A tryptophan on one of the target's helices is the landmark of this binding site, with a tyrosine next door and an arginine and a lysine adding positive charge nearby. The target is tetracycline repressor protein class D from Corynebacterium, and the binder is a nanobody of 122 residues. Every structure here is a prediction, and each mutation's effect is computed from the modelled interface rather than measured.

Target sequence: MQLTREDIITTAVKLLNTYGFADMTMRRIATTLGVVPGALYWHVANKQALIAEIAASFITHLDGASTLELVANLRKILLAHRDGAELVTAALSQADSPTWTHLTEKFAEALRETGADDSARRIAAETLVHLVLGTTVMDQNRAQLEALTKTSTDDDAAQSTSSSNEATLADSSLLQGAEIIIAGVRQFTP

Starting nanobody: EVQLVESGGGLVQPGGSLTLSCAASGFTFSENHFAWYRQAPGKKRELVAGIATDGSTGYMDSVKGRFTISRDNAKNSVYLQMNSLRAEDTAVYYCARVIVSDDDGFRLVDSWGQGTLVTVSS

Predicted starting complex, target first:
């Protein structure tokens, strides 16, 4: 069988969305592809490398004309996949992550409008990325915990309404937090 | 005693071809994964191609379409057919027995051959 790295990434993302990050294992990927687990390691050195490639593919599509647009769009990217924020956080925690560098450079560039010096913009960019990751991880975990405590047809209707309202409030709180950071960084002009 | 013995290296012109062979002994060949690695002077040893117990193969990007790894379980041998050779393919090539975790682990070379030199030069 001629296996490709793209086949592995595509399958891993499918398993992520179906079963979650903890169950996206090299063994399950191999079983789904119909190969022995050893065959995966010709294409990726380890699971950490695979996770890094997946996160890079998610972040490739990040765009935004302003800092607040980048915040909102990054959150959208993370929410597009089950456990997406957890996966991206794990990838960005690796030493010398190119995806971390790319991501923080995008935010630092958008922060040029603040007039702040390079050092302040770099720190603010990192702070904003941490804010989006942290809030999104907590929101995804909270939603999973709420799903575990609800059963029955009647509860499904109530849960859907409640979840929509909580997501709306969380988005507003995230954007207000980002505005606080942006306002603060304006104080660090030369 | 695990033994991997490479042969088939040599001097070849750019665009030429070589076939490397690796004779294995001292273990049950069919139950093991194998790979070819290479090391150019001053560089780290790198995976070139691998072949799993089920025959599944993988290649580094720069050799895809030019190199073919194969195994013959009846002859306890692994082969690397190298076509369209380029100067950057110059290296010592190593046959390796590879252990991989069934879980979220890593690739580990258990045993190395002594290497065979491939030189691509006019």
């Amino acid at each position: 069988m001629q296996l490709t790295r793209e086949d592995i990434i595509t399958t891993a993302v499918k398993l992520l969305n179906t079963y979650g990050f903890a169950d996206m294992t090299m063994r399950r990927i191999a079983t789904t592809l119909g190969v022995v687990p050893g065959a995966l390691y010709w294409h990726v050195a380890n699971k950490q490398a695979l996770i890094a490639e997946i996160a890079a593919s998610f972040i490739t599509h990040l765009d935004g004309a302003s800092t607040l647009e980048l915040v909102a769009n990054l959150r959208k990217i993370l929410l597009a996949h089950r456990d997406g924020a957890e996966l991206v956080t794990a990838a960005l925690s690796q030493a010398d992550s190119p995806t971390w560098t790319h991501l923080t450079e995008k935010f630092a560039e958008a922060l040029r409008e603040t007039g702040a010096d390079d050092s302040a913009r770099r720190i603010a960019a990192e702070t904003l990325v941490h804010l989006v990751l942290g809030t999104t991880v907590m929101d995804q975990n909270r939603a999973q915990l709420e799903a575990l405590t609800k059963t029955s047809t009647d509860d499904d209707a109530a849960q859907s309404t409640s979840s929509s309202n909580e997501a709306t409030l969380a988005d507003s709180s995230l954007l207000q937090g980002a505005e606080i950071i942006i306002a603060g960084v304006r104080q660090f002009t030369p | 005693e695990v033994q991997l013995v490479e042969s088939g290296g040599g001097l070849v012109q750019p665009g030429g071809s070589l076939t490397l062979s690796c004779a294995a002994s001292g273990f049950t060949f069919s139950e093991n994964h194998f790979a070819w690695y290479r090391q150019a002077p001053g560089k780290k040893r790198e995976l070139v191609a691998g072949i799993a117990t089920d025959g599944s193969t993988g290649y580094m990007d720069s050799v895809k379409g030019r190199f073919t790894i194969s195994r013959d379980n009846a002859k306890n041998s692994v082969y690397l057919q190298m076509n369209s050779l380029r100067a950057e393919d110059t290296a010592v090539y190593y046959c390796a027995r590879v252990i991989v975790s069934d879980d979220d682990g890593f690739r580990l070379v258990d045993s190395w051959g002594q290497g065979t030199l491939v030189t691509v030069s006019s």

Residues are numbered sequentially along each chain, without an antibody numbering scheme. In the starting model, the nanobody's His33, Ala35, Leu47 and Val98 gather around target Trp42. Its CDR2 loop meets target Val36, Ala39 and Trp42, while its acidic CDR3 loop reaches Tyr41, Arg27 and Lys47. Each candidate is one mutation away from the parent sequence, meaning the best design so far.

Q: What happens when D103N removes a negative charge from CDR3?

A: The mutation is predicted to be harmless, but brings no gain and is not kept. Asp103 forms a salt bridge with target Arg27 and a backbone hydrogen bond to Tyr41, whereas the neutral Asn103 only grazes those residues and Thr25. This particular salt bridge appears to be dispensable.

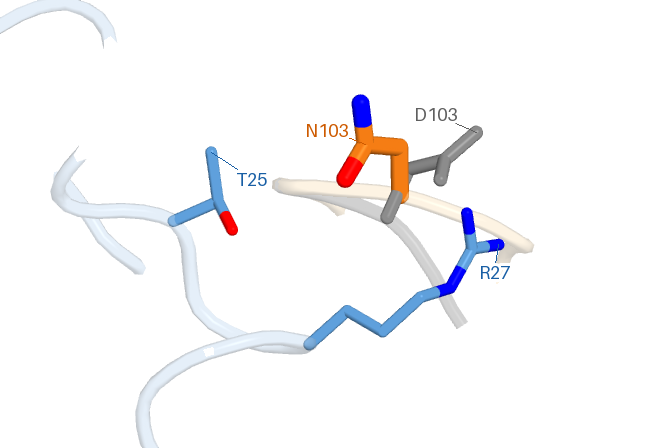
D103N beside target Thr25 and Arg27, with the old side chain in gray, the new one in orange and target residues in blue. Each close-up shows one of several predicted models, with close polar atoms joined by dashes; the text follows the consensus of the predictions, so the two can differ.

Q: How does D54W, which puts a tryptophan into CDR2, fare?

A: It is predicted to bind far worse. Asp54 rests against target Val36 and hydrogen bonds to its backbone. Tryptophan is much larger and cannot accept a hydrogen bond as a carboxylate does, so both size and chemistry may be at fault. The candidate has no reliable modelled placement, and Asp54 stays.

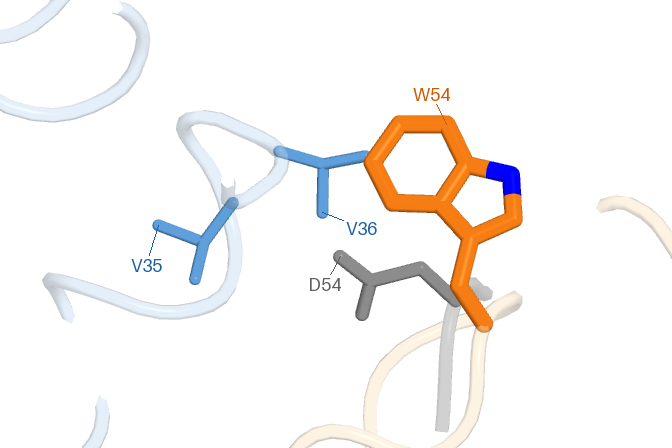
D54W near target Val35 and Val36, with the variant laid onto the parent's pose.

Q: What about G58L, giving a CDR2 glycine a hydrophobic side chain?

A: This candidate underperforms badly in silico and is dropped. Gly58 just brushes target Trp42 and His43, and with leucine the complex becomes uncertain. Light contact can look like room to grow, but the lack of a side chain may be what lets the two proteins come so close.

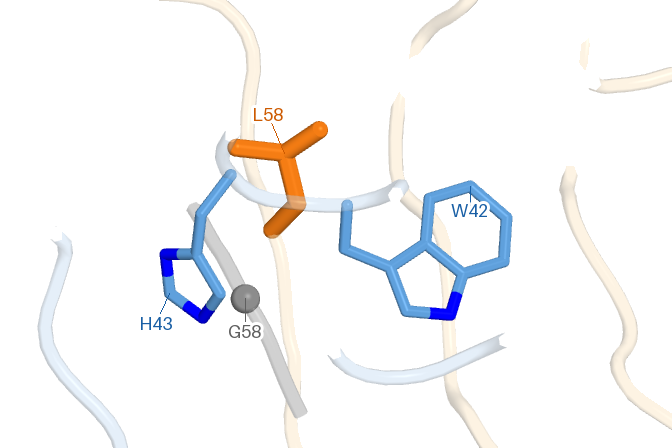
G58L with target Trp42 and His43.

Q: What does the small step from alanine to valine, A52V, do in CDR2?

A: It is predicted to be harmful, so the parent sequence stands. Ala52 sits against target Ala39, one small side chain facing another. Valine's extra methyl groups plausibly crowd that fit, although the prediction is too unsure of the pose to show a clash.

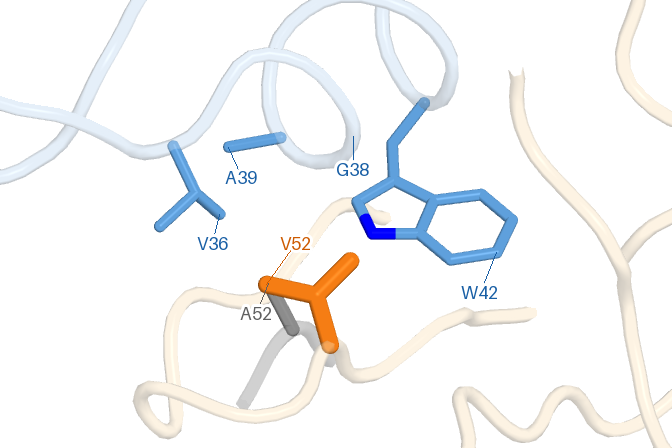
A52V among target Val36, Gly38, Ala39 and Trp42.

Q: How does V98T, near the base of CDR3, compare?

A: It ranks worse and is set aside. Val98 belongs to the cluster around target Trp42, and the threonine candidate has no dependable pose. Threonine has nearly the shape of valine but swaps a methyl for a hydroxyl, which suggests that the tryptophan ring prefers a nonpolar neighbour here.

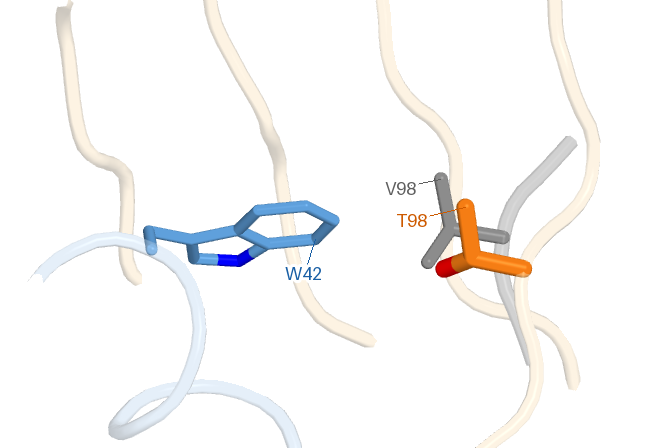
V98T next to target Trp42.

Q: What comes of F34Y, which adds a hydroxyl in CDR1?

A: The candidate ranks about level, and Phe34 is retained. Either residue makes only glancing contact with target Trp42. Although its neighbours His33 and Ala35 both press on that ring, this side chain probably points elsewhere.

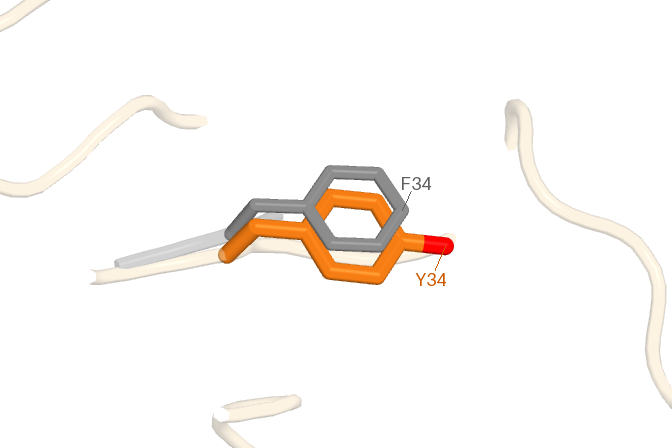
F34Y, with no target residue close enough to be drawn.

Q: And V98W, a large aromatic residue at the base of CDR3?

A: It is predicted to be very harmful, and Val98 stays. Valine's packing against target Trp42 gives way to a complex that cannot be placed with confidence. Two tryptophans can stack, but there may be no room for that here. Taken with V98T, the result points to a need for a side chain both compact and nonpolar.

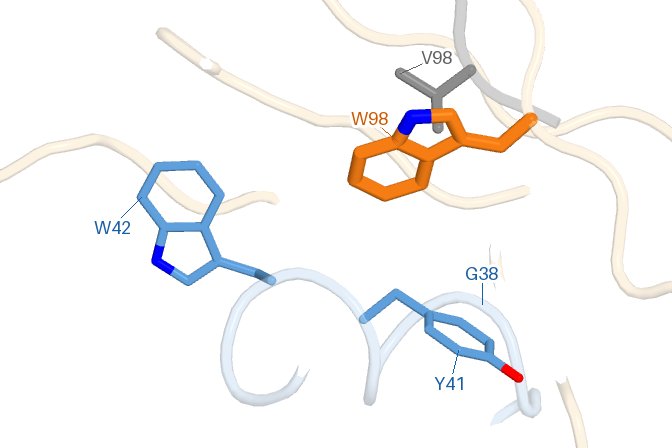
V98W with target Gly38, Tyr41 and Trp42.

Q: What is the effect of D102Y, trading an acid for an aromatic ring in CDR3?

A: The candidate is predicted to bind worse and is not kept. Asp102 only skims target Arg27 and Pro37, and the tyrosine version has no trustworthy pose, so the contacts explain little. The aspartate might support the loop's shape or attract Arg27 from a distance.

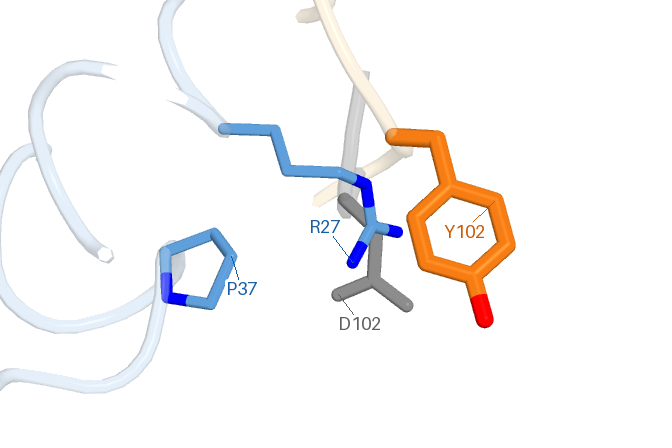
D102Y near target Arg27 and Pro37.

Q: Where does F106Q, an aromatic-to-polar swap in CDR3, land?

A: It outperforms the parent sequence in silico and takes its place. Phe106 and Gln106 both lightly touch target Tyr41, Ala45 and Asn46, so the contacts do not account for the gain. One possibility is that a flexible amide suits this edge of the interface better than a poorly buried hydrophobic ring.

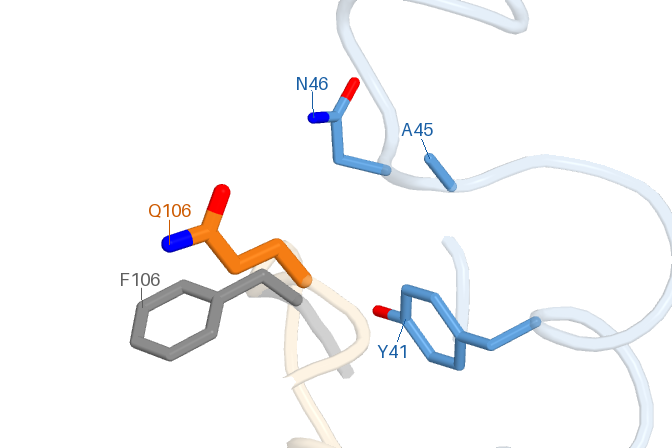
F106Q with target Tyr41, Ala45 and Asn46.

Q: With Gln106 in place, what does the neighbouring mutation G105E do?

A: It is predicted to be helpful and is carried forward. Gly105 offers a backbone hydrogen bond to target Tyr41. Glu105 lies against target Lys47, forms a salt bridge with it and hydrogen bonds to it backbone to backbone, a match of charge and shape that likely drives the improvement.

The rest of the loop adjusts too. The salt bridge to target Arg27 passes from Asp103 to Asp104, which gains a backbone hydrogen bond to target Tyr41 and gives up its bond to the Met26 backbone. The nanobody's Val100 also loses its packing against target Gly38.

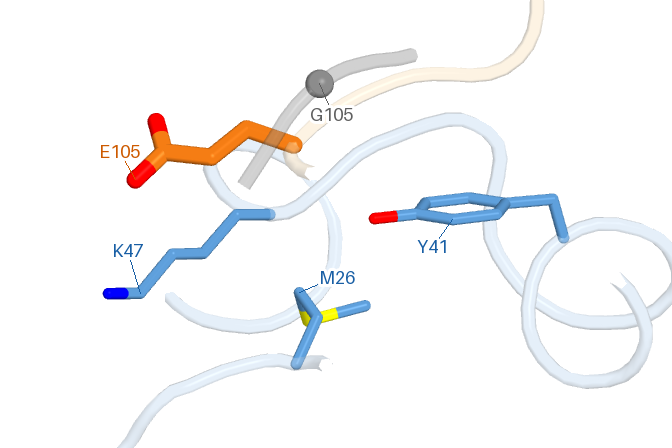
G105E with target Met26, Tyr41 and Lys47.

Q: Back in CDR2, how does the long, positive side chain of G58R do?

A: It ranks far worse, and the glycine remains. Where Gly58 sits lightly by target Trp42 and His43, arginine leaves the binding mode unresolved. A hydrophobic and a charged replacement have similar effects, so lack of space, or a backbone shape that needs glycine, is the likelier cause.

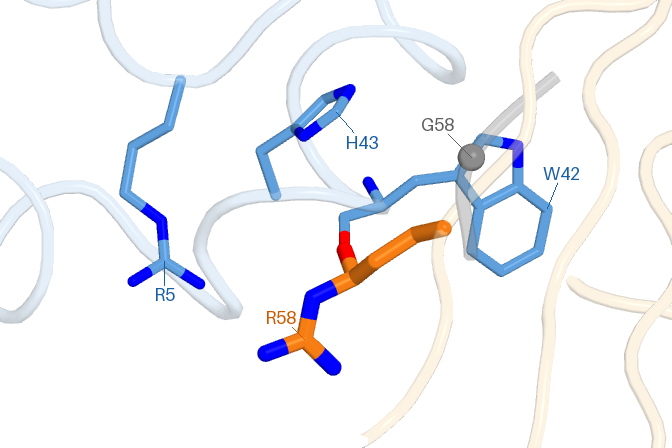
G58R with target Arg5, Trp42 and His43.

Q: What if E105Y turns the new CDR3 glutamate into tyrosine?

A: The candidate is predicted to bind far worse, so Glu105 stays. The salt bridge, packing and backbone pairing with target Lys47 all disappear, and Tyr105 makes just a backbone hydrogen bond to target Tyr41. Elsewhere, the nanobody's Ser56 loses a contact it has with target Met1 in the parent. Simply having a side chain at position 105 seems not to be enough.

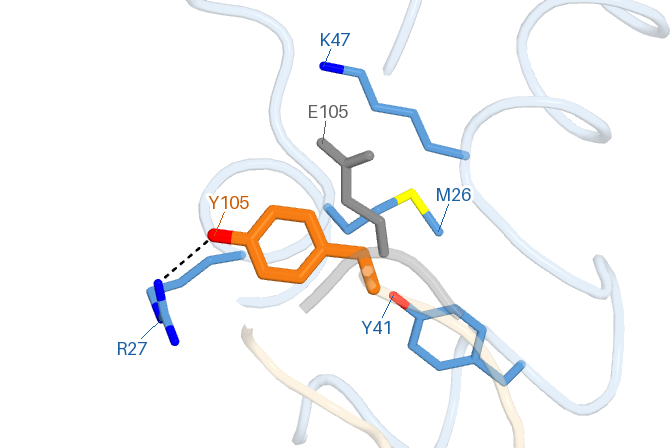
E105Y with target Met26, Arg27, Tyr41 and Lys47.

Q: How does a tyrosine fare in CDR2, as S56Y?

A: It is predicted to be harmless, with no advantage, and is not adopted. Tyr56 keeps serine's backbone hydrogen bond to target Trp42 and its contact with Met1, and adds packing against Leu3, Val35 and Ala39. In CDR3, Asp102 gains a salt bridge to target Arg27 and Glu105 engages target Met26, while Asp104 loses its bonds to Arg27 and Tyr41. These gains and losses may cancel out.

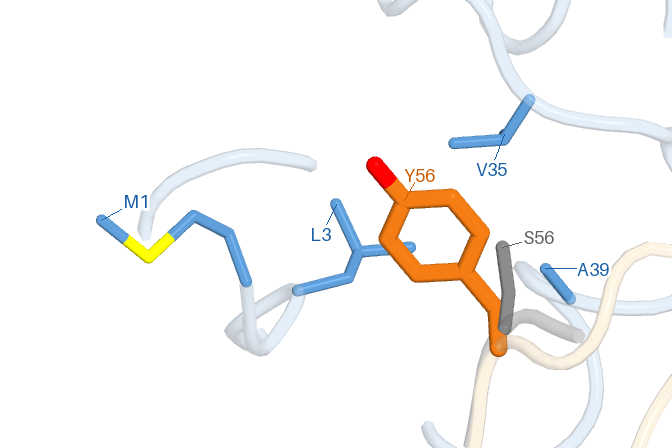
S56Y with target Met1, Leu3, Val35 and Ala39.

Q: What follows when D104E lengthens a CDR3 acid by one carbon?

A: The ranking is essentially unchanged, and the parent sequence keeps Asp104. That aspartate has a salt bridge to target Arg27 and a backbone hydrogen bond to Tyr41, while Glu104 makes no consistent contact with the target. The contacts do not explain the tie, but as with D103N, pairing with Arg27 seems optional.

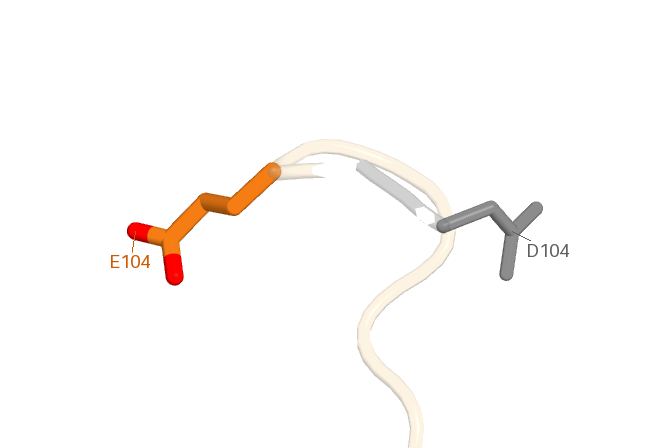
D104E, with the old binder laid onto the new pose and no target residue close enough to be drawn.

Q: What about R107N, which replaces a long, positive CDR3 residue with a short amide?

A: This candidate is predicted to bind better and becomes the parent sequence. Arg107 leans on target Tyr41, hydrogen bonds to its backbone and pairs backbone to backbone with Ala45. Asn107 still touches Tyr41, but now nestles against target Gly38 and hydrogen bonds to that backbone instead.

A glycine leaves its backbone accessible, which may suit a short polar partner, and shedding a positive charge could also help near this basic patch. The gain comes even though Ser56 loses its packing against target Met1, and Val100 against target Tyr41.

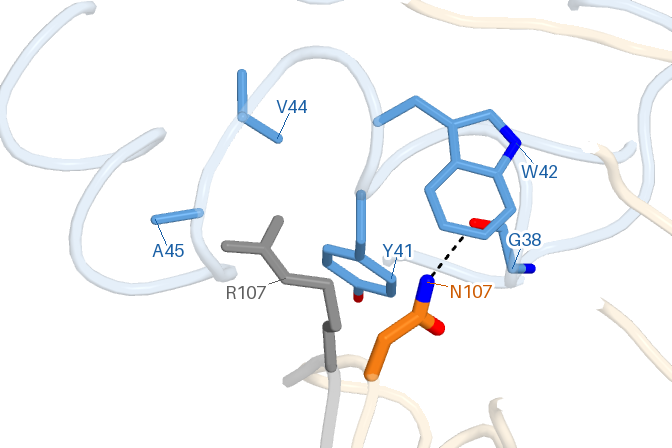
R107N with target Gly38, Tyr41, Trp42, Val44 and Ala45.

Q: How does E105Y behave now that Asn107 is present?

A: It again underperforms by a wide margin in silico and is discarded. In this parent, Glu105 has all its links to target Lys47 plus a backbone hydrogen bond to Tyr41, while the tyrosine candidate finds no convincing pose. The same outcome in two backgrounds strengthens the case that the Lys47 pairing matters.

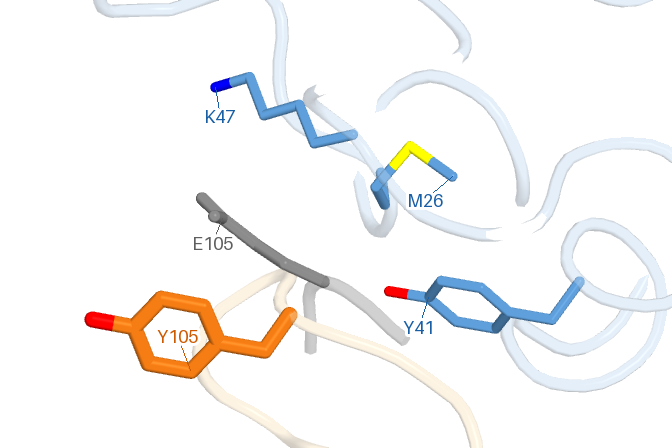
E105Y with target Met26, Tyr41 and Lys47.

The best design overall carries G105E, F106Q and R107N, three consecutive mutations in CDR3. It ranks far better than the starting nanobody, and its interface is predicted with confidence.

Final nanobody: EVQLVESGGGLVQPGGSLTLSCAASGFTFSENHFAWYRQAPGKKRELVAGIATDGSTGYMDSVKGRFTISRDNAKNSVYLQMNSLRAEDTAVYYCARVIVSDDDEQNLVDSWGQGTLVTVSS

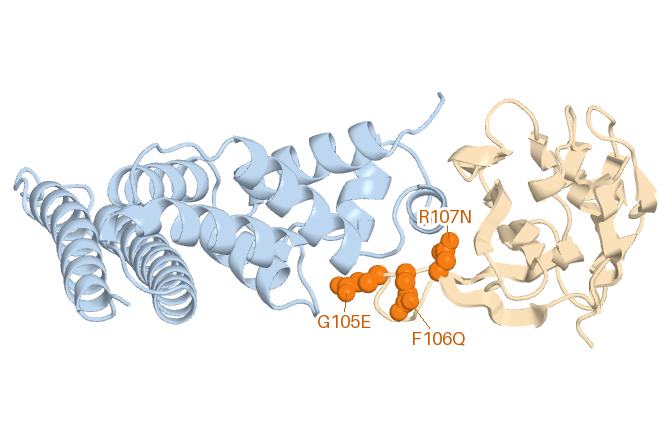
The whole final complex, with the target in pale blue, the binder in pale orange and the side chains that differ from the start as orange spheres.

For this target, the predictions favor a close fit around Trp42, supplied by the nanobody's His33, Ala35, Leu47 and a compact, nonpolar Val98. In CDR2 they favor small residues: alanine at 52 facing target Ala39, aspartate at 54 bonding to the Val36 backbone, and glycine at 58. Position 56 bonds to Trp42 through its backbone and accepts either serine or tyrosine.

In CDR3, they favor glutamate at 105 to pair with target Lys47, glutamine at 106, which rests against target Asn46 in the final model, and asparagine at 107 to reach the backbone of target Gly38. Conservative changes at 103 and 104 look neutral. The changes to avoid, by these predictions, are extra bulk at 52, 54, 58 or 98, a polar group at 98, and tyrosine in place of the acids at 102 and 105.